# Shaping a minibinder against a cobalamin biosynthesis protein

The target is a cobalamin biosynthesis protein from Arsenicicoccus dermatophilus: MDELVVGVGTRAGIDPEVVWALVDDLRDGREVTAVVTSERKATEPAVLALAAYLGASLQVYADEELTGQPVAEPSERVTRLVGVPSVAEAAVLAAGAEVLARGRCPTATAVLGRRVVSLG

The starting binder has 69 residues: QPRVVELSPEQVKYALSHIFRKIIFFFRRVRDGSGGPSGKRRILKRIKSYIKVFLILVRILEEAAEEEQ

Computed backbone of the complex, before any changes:
Amino acid sequence: MDELVVGVGTRAGIDPEVVWALVDDLRDGREVTAVVTSERKATEPAVLALAAYLGASLQVYADEELTGQPVAEPSERVTRLVGVPSVAEAAVLAAGAEVLARGRCPTATAVLGRRVVSLG
Amino acid sequence: QPRVVELSPEQVKYALSHIFRKIIFFFRRVRDGSGGPSGKRRILKRIKSYIKVFLILVRILEEAAEEEQ
Repeated sequence: MDELVVGVGTRAGIDPEVVWALVDDLRDGREVTAVVTSERKATEPAVLALAAYLGASLQVYADEELTGQPVAEPSERVTRLVGVPSVAEAAVLAAGAEVLARGRCPTATAVLGRRVVSLG
Repeated sequence: QPRVVELSPEQVKYALSHIFRKIIFFFRRVRDGSGGPSGKRRILKRIKSYIKVFLILVRILEEAAEEEQ
């Protein structure tokens, strides 16, 4: 069975509604079972609210796990000082998911991914 | 391997405070008549979305309190 995951990259203090509106556009009513992002976002209110809004688990990756991912767009974390990091796509790839769609606004990036659920 | 974030009561309360502030912010916009009739409808829809998330977070706190008993 396949499941949908969403990777997010947000600036600190972002309005939660901005994030879940972006995610709603990508998922088009489908169930998302996990929100994936950087460990640095584990306490970000907008990210916590997104996971609650979706009914999804929140899963975070260490920066080392994210910097090794073969993202389609330039992913050097230093070059993302303009506030739109590729954390979203890197987290989806780190989760073993295939990228289905990407969305962004000035303060956030969301990436929808699909992965095979392993039963063990 | 990712770390699954366990939502502690402190993290949930922190998120609740932000959600509550957004509800109050948008309610003030409705009260003050910002954006005319169509703008008011859009703001009310946003308030409803924030209330939905607020209630989910409160339920998480309720469940945590029951487990401590």

## The site

The binder meets the target with an N-terminal loop and two helices. The loop pairs backbone to backbone with the target strand running from L58 to Y61. Helix 1 passes over target P45 and L48 toward an acidic patch formed by target D15 and E17. Helix 2 runs from that patch across target W20, Y53 and A52.

Every structure and effect described here is predicted, and none is measured. Each variant is built on and compared with the reference, the best design so far. Mutations always refer to the binder and carry forward only when a variant becomes the reference.

## The N-terminal loop and the acidic patch

The first variant combines P2V and Q11L. Binder P2 rests against target Q59 and Y61, while Q11, in helix 1, touches target T43 and hydrogen-bonds to the backbone of A42. The binder bearing both mutations is predicted to engage the target about as tightly as the starting design, which remains the reference. V2 keeps the proline's contacts, and L11 trades the hydrogen bond for contact with target L48, which binder A15 loses. The gains and losses may cancel.

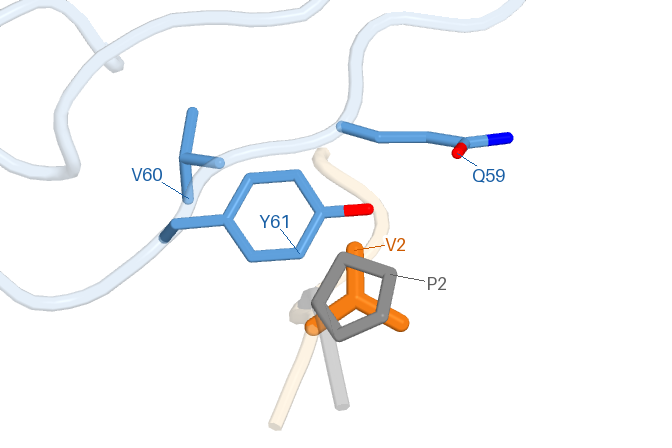
P2V beside target Q59, V60 and Y61, with the old side chain in gray, the new one in orange and target residues in blue. The close-ups each come from a single predicted structure, whose polar contacts are dashed; the text counts only contacts that most of the models share.

R46I replaces a helix 2 arginine that forms salt bridges with target D15 and E17 and lies against E17. All told, the R46I variant is predicted to bind far more strongly, and it becomes the reference. I46 still lies against target E17, which now also meets binder F26 and gains a hydrogen bond from binder Y50, whose bond to target D15 disappears. Salt bridges exposed to water often contribute little, and a compact nonpolar residue may let its neighbors settle more closely around the glutamate.

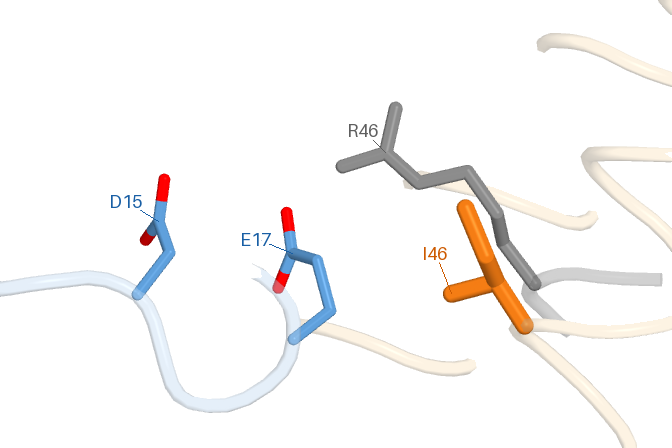
R46I shown with target D15 and E17.

F25K changes a helix 1 residue that has no lasting contact with the target. By prediction, it leaves the binder binding about as tightly, and it is not retained. K25 makes no lasting contact either, which likely explains why so different a side chain is tolerated.

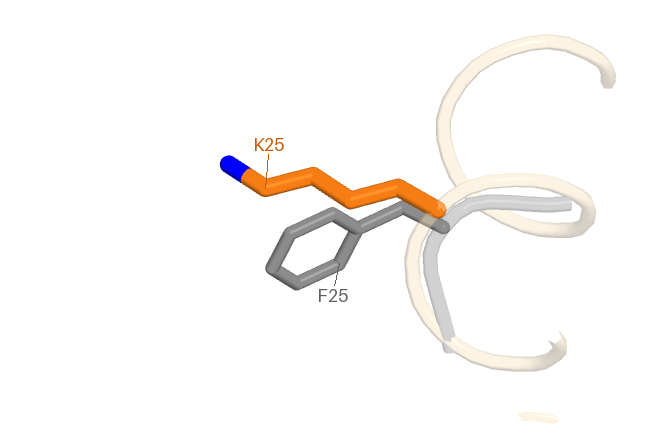
F25K, with no target residue near enough to be drawn.

V5S, H18D and Y50R alter the loop and both helices. Binder V5 pairs with the backbone of target L58 and touches L58 and V60, while binder H18 meets target P16 and P45. Binder Y50 sits against target P16, E17 and W20, hydrogen-bonding to the backbone and side chain of E17. The binder bearing these mutations is predicted to engage the target far less tightly than the reference does. It cannot be placed reliably on the target, so contacts cannot show which mutation is responsible.

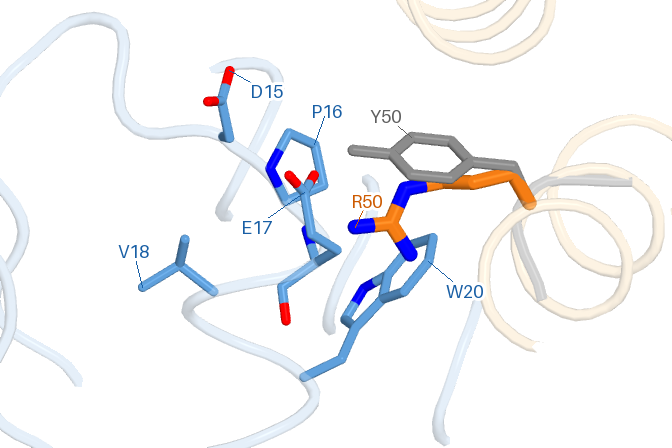
Y50R, with the variant overlaid on the reference pose, beside target D15, P16, E17, V18 and W20.

The next variant carries R3N and I46H. Binder R3 lies against target V60 and pairs with its backbone, and I46 touches target E17. Overall, this variant is computed to bind far more weakly. N3 keeps the backbone bond but loses the packing, while H46 still touches target E17. Either the lost packing or a more polar residue at position 46 could account for the drop.

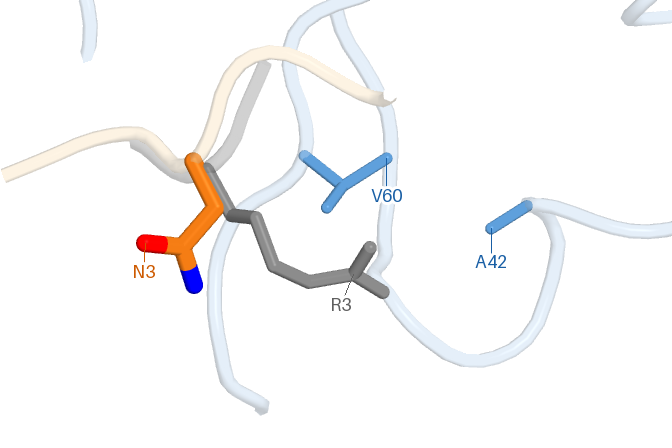
R3N shown with target A42 and V60.

K22H replaces a helix 1 lysine that rests on target D15 and forms salt bridges with D15 and E17. The mutation is expected to leave the binder binding far less tightly. H22 touches target D15 and P16, but the salt bridges are gone. Histidine is shorter and mostly uncharged at neutral pH, suggesting that this position needs a positive charge within reach of the acidic patch.

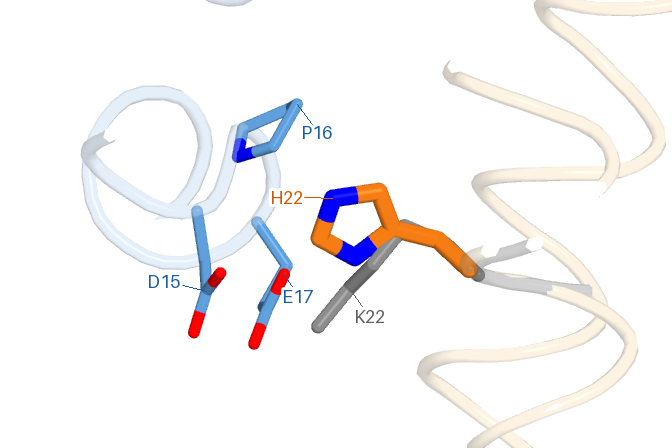
K22H beside target D15, P16 and E17.

P2T and Y50S change the proline next to target Q59 and Y61 and the tyrosine among target P16, E17 and W20. The binder bearing them is predicted to engage the target far less tightly than the reference does. No dependable binding pose emerges. Serine is probably too short to replace the tyrosine's ring and distant hydroxyl, although its effect cannot be separated from that of P2T.

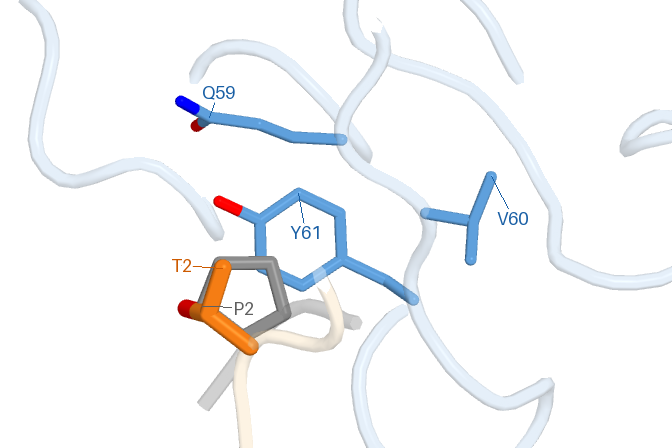
P2T shown with target Q59, V60 and Y61.

Q1E, V5N and K52L come together. Binder Q1 hydrogen-bonds through its backbone to target E65, V5 lies along target L58 and V60, and binder K52 grazes target Y53. All told, the variant is modelled as binding far more weakly. E1 keeps its bond, L52 has no stable contact, and N5 touches target V60 but loses both packing and backbone pairing with L58. A polar residue may fit poorly against this nonpolar stretch of strand, but V5N is not tested alone.

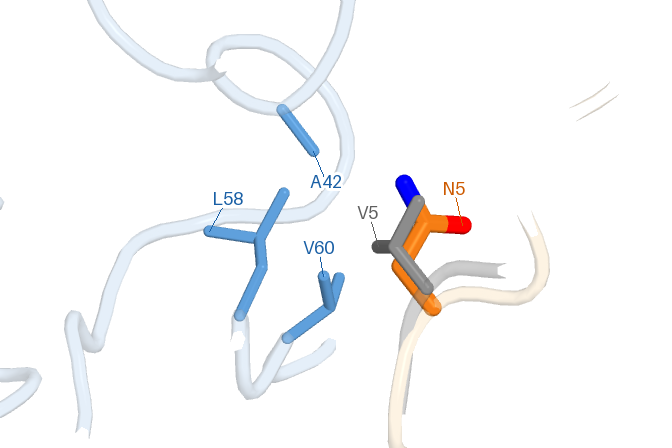
V5N beside target A42, L58 and V60.

F26R and Y50H replace aromatic binder residues that both lie against target E17, with Y50 also reaching target P16 and W20. In the prediction, the pair leaves the binder binding far less tightly. Its position on the target is uncertain, so no new contacts can be assigned. A disturbed fit around the glutamate is one possible cause.

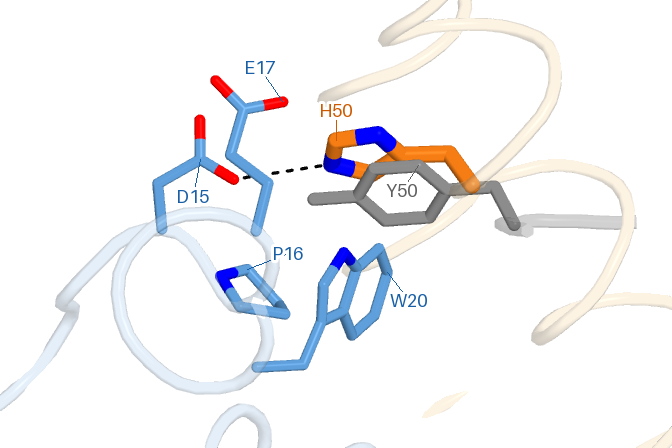
Y50H shown with target D15, P16, E17 and W20.

## The target's prolines and aromatic side chains

P2A and H18F alter the binder residues that touch target Q59 and Y61, and target P16 and P45, respectively. The binder bearing both is predicted to engage the target about as tightly as the reference, which stays in place. A2 retains only target Y61, although neighboring binder V4 picks up target Q59. F18 meets both prolines, suggesting that either flat ring can cover them.

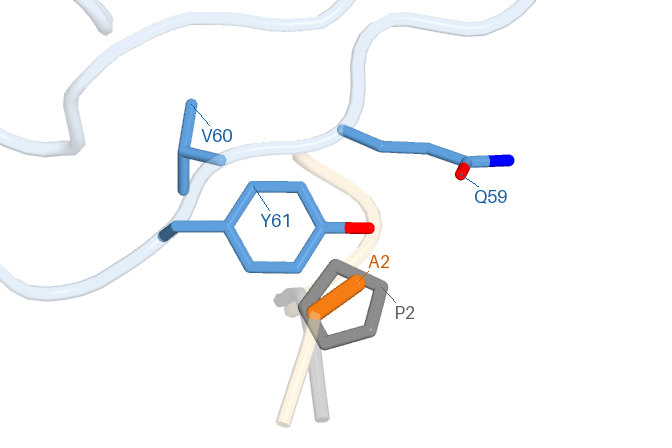
P2A beside target Q59, V60 and Y61.

Another variant joins Q1M, P2A and Y50F. Binder Q1 bonds to target E65, P2 touches target Q59 and Y61, and Y50 both packs against and hydrogen-bonds to target E17. Taken together, the mutations give far weaker predicted binding. M1 keeps its backbone bond and A2 still touches target Y61, but the binder shifts. F50 has no lasting contact, and binder H18, K22 and I46 lose packing against target P45, D15 and E17, respectively. Phenylalanine lacks only the tyrosine hydroxyl, so that group may help fix the pose, though the loop mutations could also contribute.

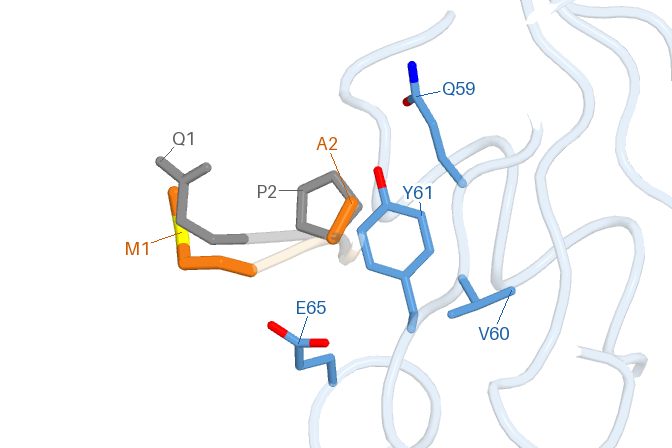
P2A and Q1M shown with target Q59, V60, Y61 and E65.

F26K replaces the helix 1 ring that lies against target E17. It is expected to leave the binder binding about as tightly, so F26 stays. K26 forms a salt bridge with the same glutamate, which plausibly makes up for the lost packing.

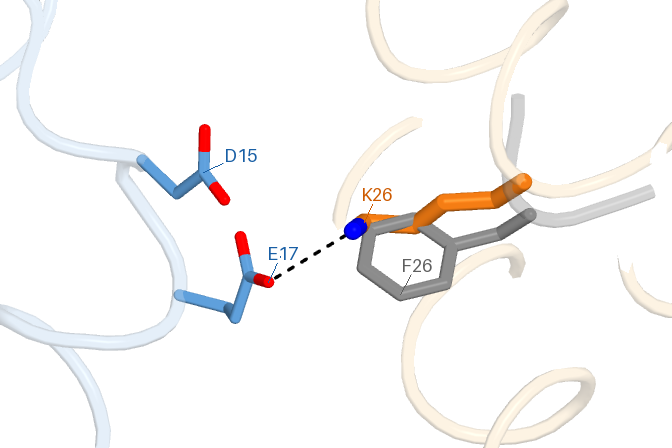
F26K beside target D15 and E17.

L57W enlarges a helix 2 residue that only brushes target A52. The binder bearing L57W is computed to engage the target about as tightly as the reference does, and the mutation is set aside. W57 spreads over target L48, A49 and A52, but binder Y14 loses target P45 and binder H18 loses target P16. Better coverage by one helix seems to come at the other's expense.

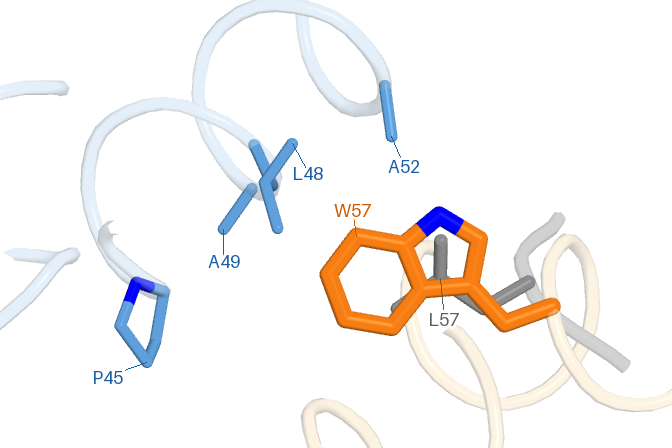
L57W shown with target P45, L48, A49 and A52.

S49K, K52H and V58L all fall in helix 2. Binder S49 touches target W20 and Y53, K52 grazes target Y53, and binder V58 has no stable contact. All told, this variant is predicted to bind more strongly, and it becomes the reference with all three mutations. K49 keeps the aromatic contacts and adds a salt bridge to target D24, while H52 and L58 gain no contacts. Lysine can lay its hydrocarbon stem along rings while its tip reaches an acid, which offers a plausible explanation, but no variant isolates S49K.

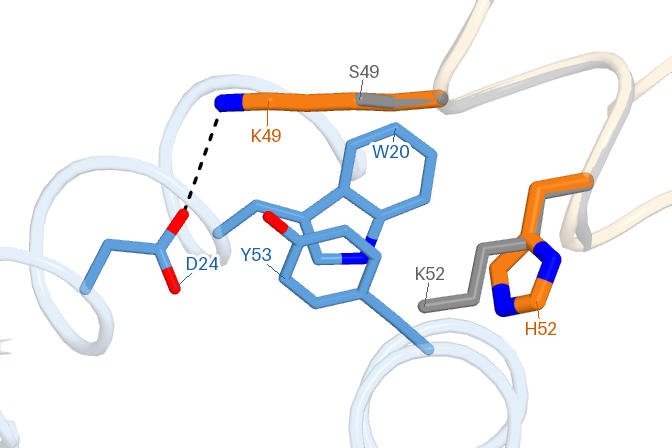
S49K and K52H beside target W20, D24 and Y53.

## The strand edge and the helical faces

Q1S, P2V and H18Y are made together. In this reference, binder Q1 only skims target E65, P2 touches target Y61, and H18 covers target P16 and P45. By prediction, the mutations leave the binder binding about as tightly, and they are not kept. S1 makes a backbone hydrogen bond to target E65, V2 adds target Q59, and Y18 covers both prolines, while binder K22 loses its packing on target D15. Position 18 again appears to accept a different ring.

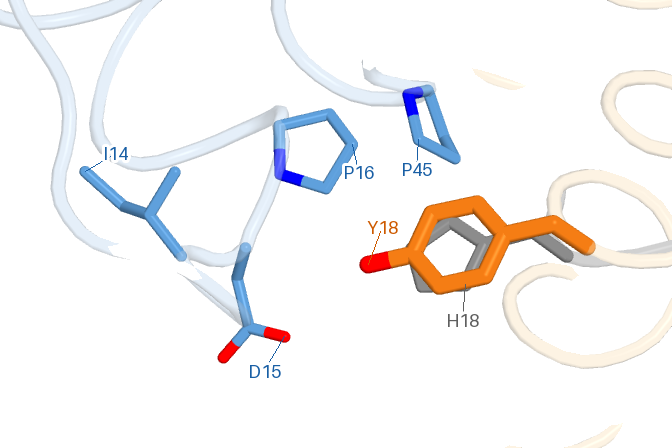
H18Y shown with target I14, D15, P16 and P45.

P2V is now paired with A15L. Binder P2 touches target Y61, whereas A15, in helix 1, has no lasting contact. The binder bearing this pair is predicted to engage the target more tightly than the reference does, and it takes over that role. V2 adds target Q59 and L15 reaches target P45 and L48, although binder Y14 loses target P45 and binder V53 loses target A49. Leucine may fill a nonpolar gap that alanine leaves open. Earlier combinations containing P2V show no gain, which fits that reading, but neither mutation is tested alone.

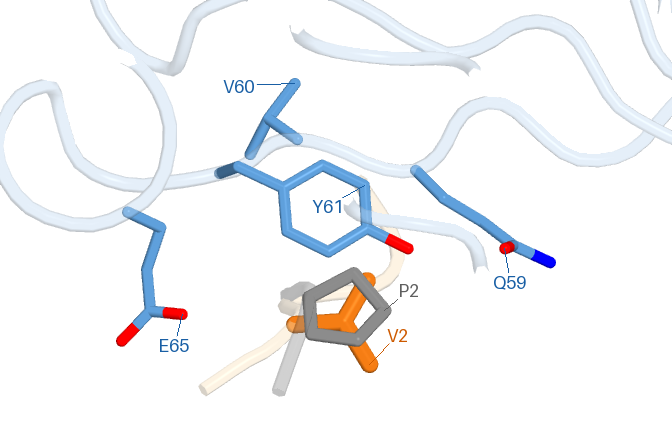
P2V beside target Q59, V60, Y61 and E65.

R3K changes the loop arginine that lies against target V60 and pairs with its backbone. Overall, the R3K variant is modelled as binding much the same, and R3 stays. K3 keeps the backbone bond without the packing, which suggests that this side-chain contact matters little.

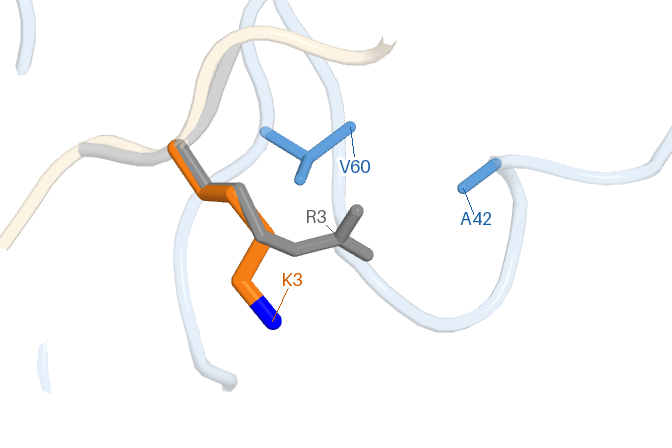
R3K shown with target A42 and V60.

V5P, K22R and K45R follow. Binder V5 pairs with target L58 and touches V60, K22 forms salt bridges with target D15 and E17, and binder K45 has no stable contact. The mutations are expected to leave the binder binding far less tightly. R22 preserves the salt bridges, and R45 gains no contact. P5 touches target A42, L58 and V60, but the backbone bond disappears. Proline has no amide hydrogen to donate, so broken strand pairing is a reasonable suspect, though the other mutations are not ruled out.

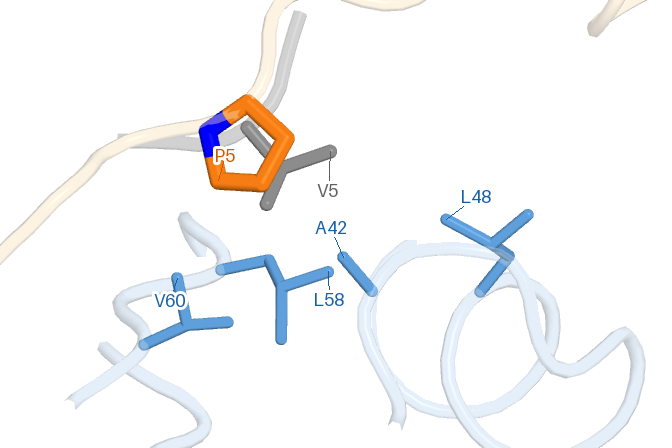
V5P beside target A42, L48, L58 and V60.

I46N and Y50K replace the isoleucine resting on target E17 and the tyrosine among target P16, E17 and W20. The binder bearing both is predicted to engage the target far less tightly than the reference does. N46 touches and hydrogen-bonds to target E17, while K50 forms a salt bridge with it and touches target W20. However, binder K22 and F26 lose their hold on that glutamate. The new polar partners may displace existing ones while covering the surface less well.

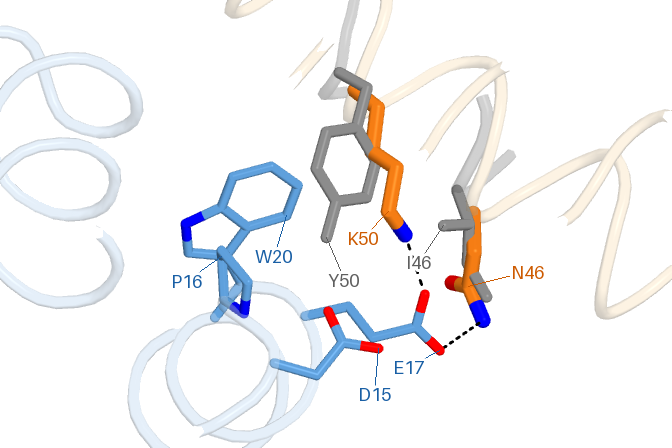
Y50K and I46N shown with target D15, P16, E17 and W20.

## The interface as a whole

The best design carries P2V, A15L, R46I, S49K, K52H and V58L: QVRVVELSPEQVKYLLSHIFRKIIFFFRRVRDGSGGPSGKRRILKIIKKYIHVFLILLRILEEAAEEEQ

It is predicted to bind far more tightly than the starting design, and its interface is modelled with confidence.

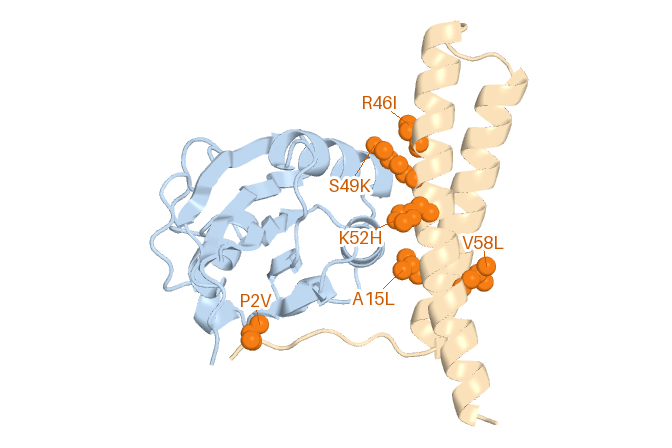
The final complex, with the target in pale blue, the binder in pale orange and side chains that differ from the start as orange spheres.

The predictions favor a binder that surrounds target E17 with close packing and well-placed polar groups. That means isoleucine at binder position 46, a long, positively charged side chain at 22 reaching target D15 and E17, and tyrosine at 50 against target P16 and W20. Single mutations support the choices at 46 and 22. Every variant lacking Y50 fares far worse, although each also carries other changes.

Along the target strand, the predictions favor backbone pairing through binder positions 3 and 5, with nonpolar valine at 5. They also favor combinations that place leucine at 15 against target P45 and L48, and lysine at 49 across target W20 and Y53 toward D24. Binder V53 and I56 complete the nonpolar face of helix 2. There appears to be room for different rings at binder position 18, arginine or lysine at 3, and phenylalanine or lysine at 25 and 26.

The changes to avoid, on these predictions, are histidine at 22 and a return to arginine at 46. With less certainty, the same applies to other polar residues at 46, a polar residue or proline at 5, and any replacement of the tyrosine at 50.